Client: How does an antibody grip a site that mixes greasy side chains with backbone groups needing hydrogen-bond partners? My target is a phosphoribosyltransferase domain-containing protein from Balneolaceae.

Target: MMILLDSKHMHRTIKRMSYQILEEAGDSSVCLVGINSRGFALAGILKESLDEVMPNPADIYQFREKSDETILFRNPPSESQILVIVDDVIFSGETMFNCFQKIPELFLYQKICVTVLADRGHRKFPILAGIVGLHVPTKLNEHVELLLDGNKPGQLVLIKR

Starting Fv: VH: QVQLVQSGAEVKKPGSSVKVSCKASGGFSGEYVVSWVRQAPGQGLEWMGGIIILVGKPNYAQKFQGRVTITADESSAYMELSSLRSEDTAVYYCATGNFGISPNILLYWGQGTLVTVSS VL: DIQMTQSPSTLSASVGDRVTITCRASQNIRKFLAWYQQKPGKAPNLLIYKASNLHTGVPSRFSGSGSGTEFTLTISSLQPDDLATYYCQQYAYNVTFGQGTKVEVK

Consultant: It has to bury the nonpolar surface without stranding the polar groups. Every structure and outcome here comes from computed models, not measurement. Numbering runs sequentially along each chain rather than following an antibody scheme.

Client: What about heavy-chain p.Glu31Leu + p.Phe99Leu?

Consultant: Heavy-chain Glu31 hydrogen-bonds to target Leu128's backbone, while Phe99 lies against target Phe100 and Ile112, pairing backbones with the latter. This candidate is predicted to bind far worse, with no reliable placement. Losing either a polar contact or aromatic bulk could be responsible.

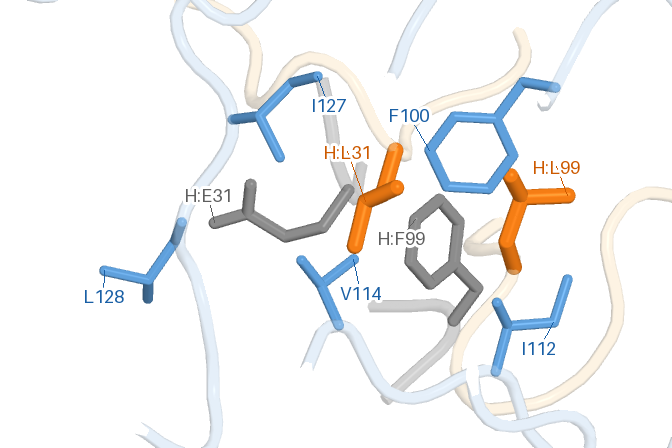
Heavy-chain p.Glu31Leu + p.Phe99Leu near target Phe100, Ile112 and Leu128, with old side chains gray, new ones orange and target residues blue. Dashes in these pictures mark polar contacts in a single prediction; only those that persist from model to model count as bonds in the text.

Client: And heavy-chain p.Asn104Arg?

Consultant: The asparagine hydrogen-bonds to target Phe107's backbone. With arginine, the modelled interaction gets stronger, making this the running best. Arginine keeps that bond, adds one to target Tyr109's backbone and rests against Phe107. Its reach and multiple donors probably let it bridge the two carbonyls.

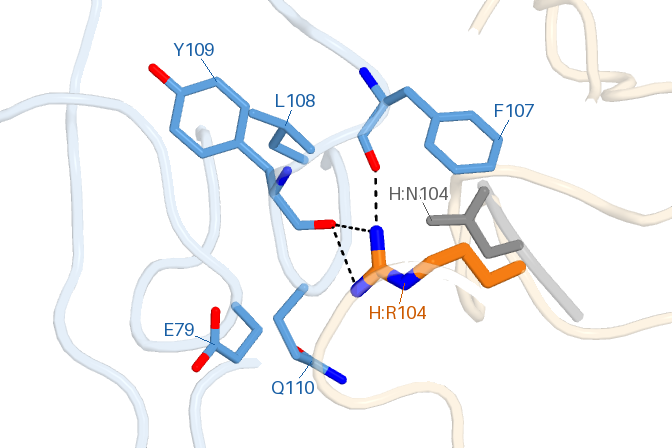
Heavy-chain p.Asn104Arg beside target Phe107 and Tyr109.

Client: What of heavy-chain p.Val55Tyr + p.Ser102Asn + p.Arg104Asn?

Consultant: The valine contacts target Phe100, Gln101 and Leu106, the serine grazes target Gln110, and the arginine makes that bridge. Predicted binding is much worse, and no dependable pose emerges. Undoing the arginine probably hurts, and tyrosine may crowd its site, but the effects are entangled.

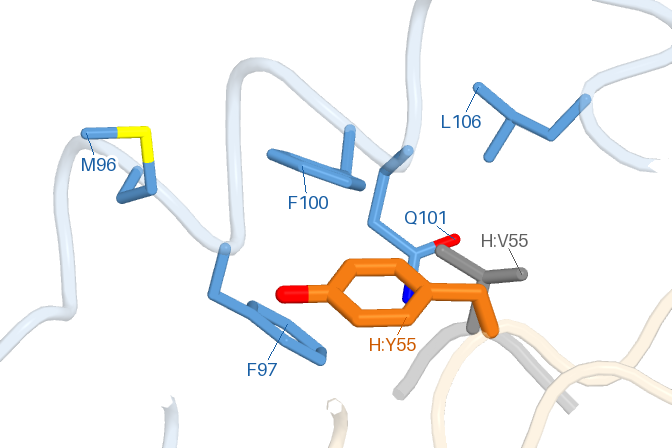
Heavy-chain p.Val55Tyr overlaid on the earlier pose, near target Phe97, Phe100 and Gln101.

Client: How does heavy-chain p.Pro58Thr + p.Gly100Phe + p.Pro103Leu fare?

Consultant: Heavy-chain Pro58 has no steady contact, Gly100 skims target Glu24, Lys111 and Ile112, and Pro103 leans on target Phe107. The candidate is predicted to bind better, and all three substitutions carry forward.

Heavy-chain Phe100 now covers target Cys113, Val114 and Leu128. Heavy-chain Leu103 contacts target Phe107, Tyr109, Lys111 and Ile112 and pairs backbones with Gln110, while the threonine only brushes Phe107. The ring plausibly fills empty space, and leucine offers a backbone NH that proline lacks, though no substitution can be credited alone.

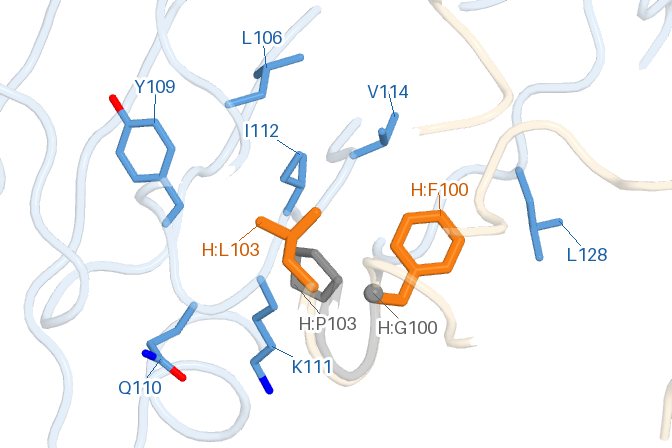
Heavy-chain p.Gly100Phe + p.Pro103Leu with target Gln110, Ile112, Val114 and Leu128.

Client: And heavy-chain p.Lys57His + p.Asn59Tyr + p.Phe99Tyr?

Consultant: The lysine bonds to the backbones of target Gln101 and Ile103, the asparagine touches target Phe107, and the phenylalanine sits against target Phe100 and Ile112. The modelled interaction gets far weaker, leaving no trustworthy pose. Histidine may fall short of the carbonyls, or either tyrosine may fit poorly.

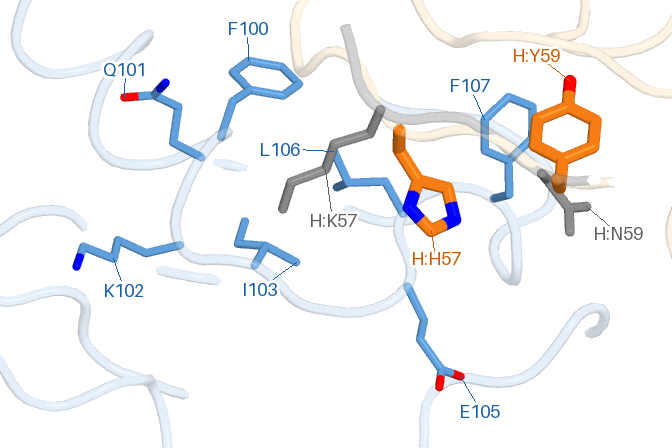
Heavy-chain p.Lys57His + p.Asn59Tyr overlaid on the earlier pose, near target Gln101, Ile103 and Phe107.

Client: What happens with heavy-chain p.Phe100Trp + p.Leu103Pro?

Consultant: The phenylalanine covers target Cys113, Val114 and Leu128, and the leucine lies along the target stretch from Phe107 to Ile112. This pair is predicted to bind much worse. Tryptophan meets target Phe100, Val114, Ile127 and Leu128, but proline merely grazes Gln110. Backbone pairings with target Gln110, Ile112 and Pro126 disappear, suggesting that a bigger ring cannot make up for them.

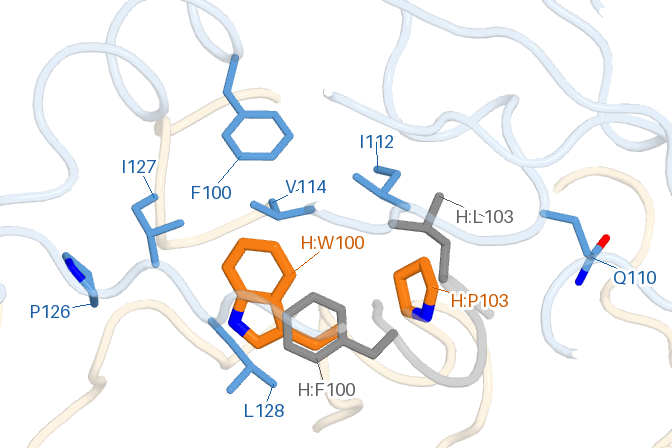
Heavy-chain p.Phe100Trp + p.Leu103Pro among target Phe100, Gln110, Ile112 and Leu128.

Client: What about light-chain p.Arg30Gly + p.Tyr93Phe?

Consultant: The arginine bonds to target Asp27's backbone and touches Ser80, while the tyrosine meets target Glu79. Binding comes out far worse in the prediction, with no settled pose. Both substitutions remove hydrogen-bond donors beside acidic target residues, which may be the cost.

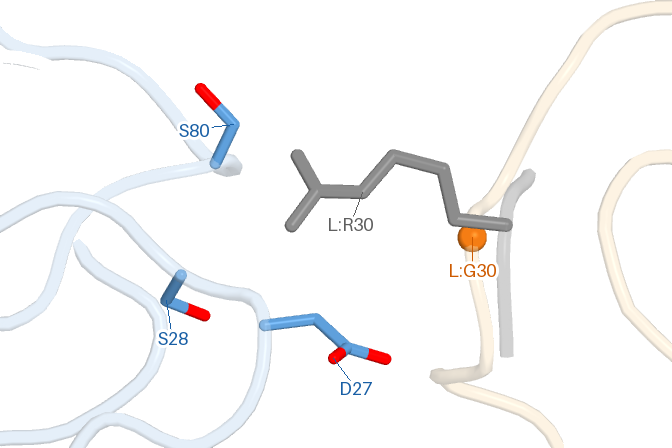
Light-chain p.Arg30Gly overlaid on the earlier pose, near target Asp27, Ser28 and Ser80.

Client: And heavy-chain p.Gly50Ala + p.Leu103Ala?

Consultant: The glycine scarcely reaches target Phe107, whereas the leucine contacts it along with Tyr109, Lys111 and Ile112. The modelled interaction weakens sharply, and placement is uncertain. Alanine retains a backbone NH, so lost leucine packing or crowding at heavy-chain position 50 seems the likelier cause.

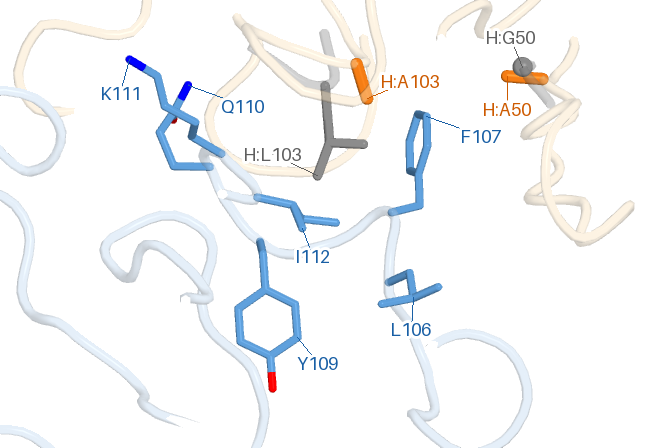
Heavy-chain p.Gly50Ala + p.Leu103Ala near target Phe107, Tyr109 and Ile112.

Client: How about heavy-chain p.Gly50Ser + p.Asn59Ser + p.Leu103Pro?

Consultant: All three existing residues border target Phe107, the glycine only faintly. The candidate is predicted to bind far worse and finds no convincing pose. Proline cannot donate a backbone hydrogen bond, but the serines may contribute too.

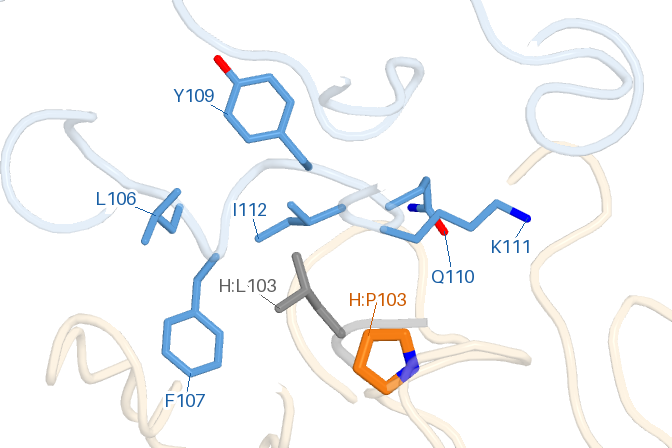
Heavy-chain p.Leu103Pro overlaid on the earlier pose, beside target Phe107, Gln110 and Ile112.

Client: What does heavy-chain p.Val55Thr do?

Consultant: In the running best, this valine nestles against target Phe97, Phe100 and Gln101. The modelled interaction becomes much weaker, with no reliable pose. Threonine is nearly the same shape, so the likely penalty is a hydroxyl facing a greasy patch.

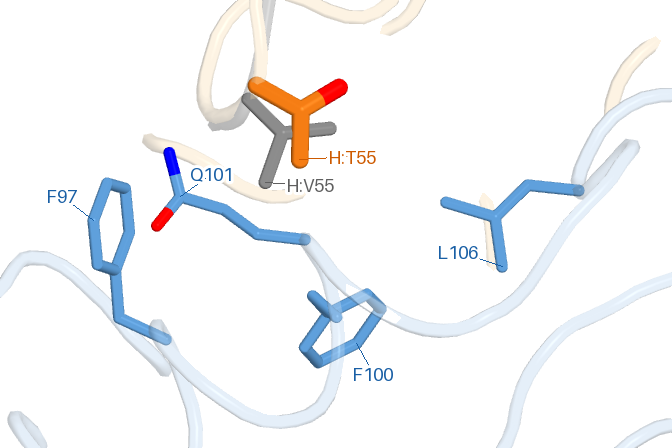
Heavy-chain p.Val55Thr overlaid on the earlier pose, near target Phe97, Phe100 and Gln101.

Client: And heavy-chain p.Phe100Gly + p.Ser102Asp + p.Arg104Lys?

Consultant: The ring covers target Cys113, Val114 and Leu128, the serine brushes target Gln110 and Lys111, and the arginine bridges target Phe107 and Tyr109. Predicted binding is far worse. Glycine and aspartate make only glancing contacts, lysine keeps just the Phe107 bond, and heavy-chain Leu103 loses target Phe107 and Tyr109. Thinner packing and fewer hydrogen bonds probably combine.

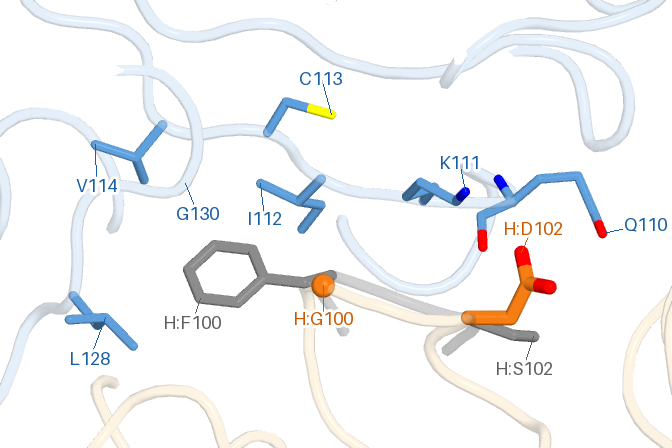
Heavy-chain p.Phe100Gly + p.Ser102Asp near target Gln110, Lys111, Cys113 and Leu128.

Client: What about heavy-chain p.Asn59Tyr alone?

Consultant: The asparagine rests against target Phe107. Replacing it makes the modelled interaction far weaker. Tyrosine touches that same residue, so the contacts do not explain the drop.

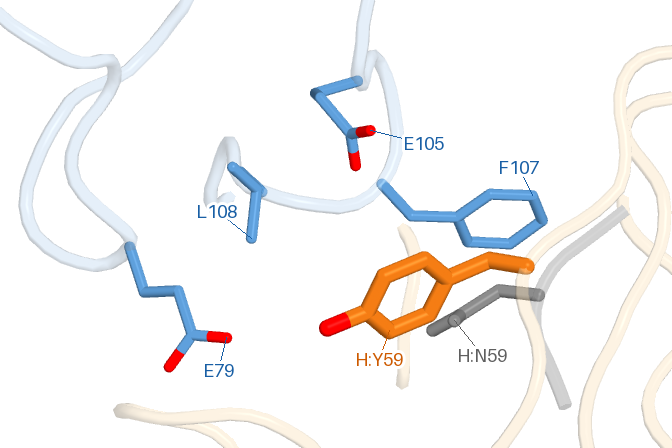
Heavy-chain p.Asn59Tyr beside target Glu105, Phe107 and Leu108.

Client: And heavy-chain p.Glu31Tyr + light-chain p.Arg30His + light-chain p.Phe32Ser?

Consultant: The glutamate now only skims target Pro126 and Leu128, the arginine engages target Asp27 and Ser80, and the phenylalanine lies on target Gln110. This candidate is predicted to bind much worse. Tyrosine contacts target Leu128, histidine has no steady partner, and serine meets target Glu79. The pose shifts and loses backbone pairing with target Pro126, which may account for some of the decline.

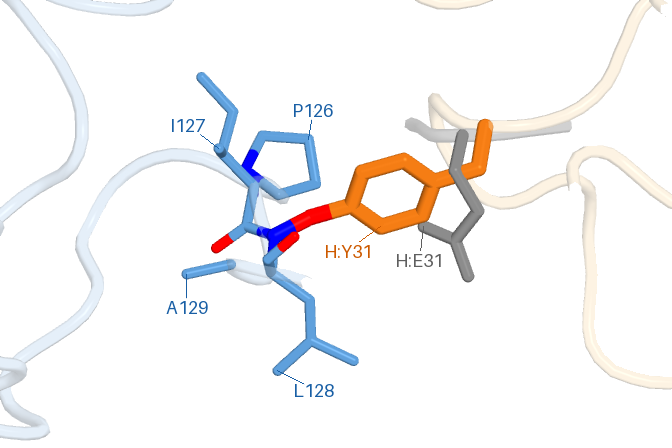
Heavy-chain p.Glu31Tyr near target Pro126, Ile127 and Leu128.

Client: What of heavy-chain p.Glu31Asn + p.Lys57Arg?

Consultant: The glutamate skims target Pro126 and Leu128, and the lysine bonds to the backbones of target Gln101 and Ile103. The modelled interaction gets stronger, so both substitutions stay. Asparagine touches target Leu128 and bonds to its backbone. Arginine keeps the lysine's bonds, adds one to target Phe100's backbone and contacts Leu106. Elsewhere, heavy-chain Phe100 trades target Val114 and Leu128 for Glu24 and Ile131. Extra donors facing carbonyls plausibly help, though neither substitution is isolated.

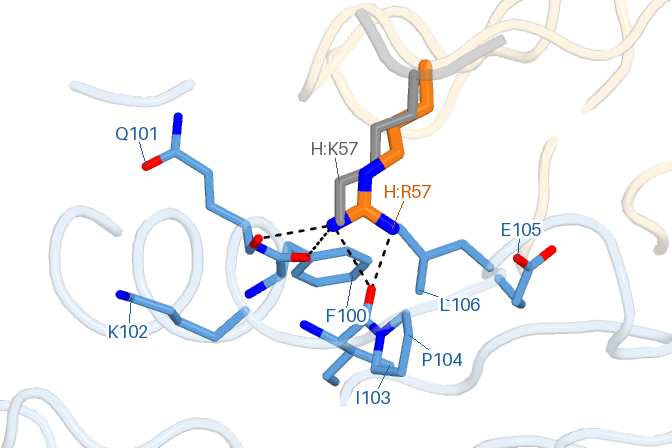
Heavy-chain p.Lys57Arg with target Phe100, Gln101, Ile103 and Leu106.

Client: Which design is best overall?

Consultant: That one, predicted to bind far better than the start. It carries heavy-chain p.Glu31Asn + p.Lys57Arg + p.Pro58Thr + p.Gly100Phe + p.Pro103Leu + p.Asn104Arg.

Its sequence: VH: QVQLVQSGAEVKKPGSSVKVSCKASGGFSGNYVVSWVRQAPGQGLEWMGGIIILVGRTNYAQKFQGRVTITADESSAYMELSSLRSEDTAVYYCATGNFFISLRILLYWGQGTLVTVSS VL: DIQMTQSPSTLSASVGDRVTITCRASQNIRKFLAWYQQKPGKAPNLLIYKASNLHTGVPSRFSGSGSGTEFTLTISSLQPDDLATYYCQQYAYNVTFGQGTKVEVK

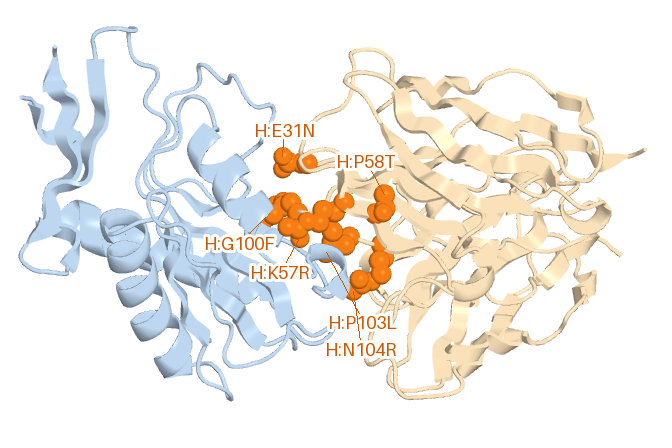
The final complex, with the target pale blue, the binder pale orange and side chains that differ from the start as orange spheres.

Client: So what does this target want?

Consultant: The predictions favor donors aimed at its backbone: heavy-chain Arg104 most clearly, and Arg57 with Asn31 as a pair. They also favor fitted nonpolar side chains, with heavy-chain Val55 against target Phe97 and Phe100, and heavy-chain Phe99, Phe100 and Leu103 around the target's Ile112 strand. Heavy-chain Val33, Ile52 and Leu54 add greasy contacts, though alternatives there are untested.

Avoid threonine at heavy-chain 55 and tyrosine at 59. Less certainly, because the evidence comes from combined substitutions, avoid proline or alanine at heavy-chain 103, and keep heavy-chain Gly50 and light-chain Arg30, Phe32 and Tyr93.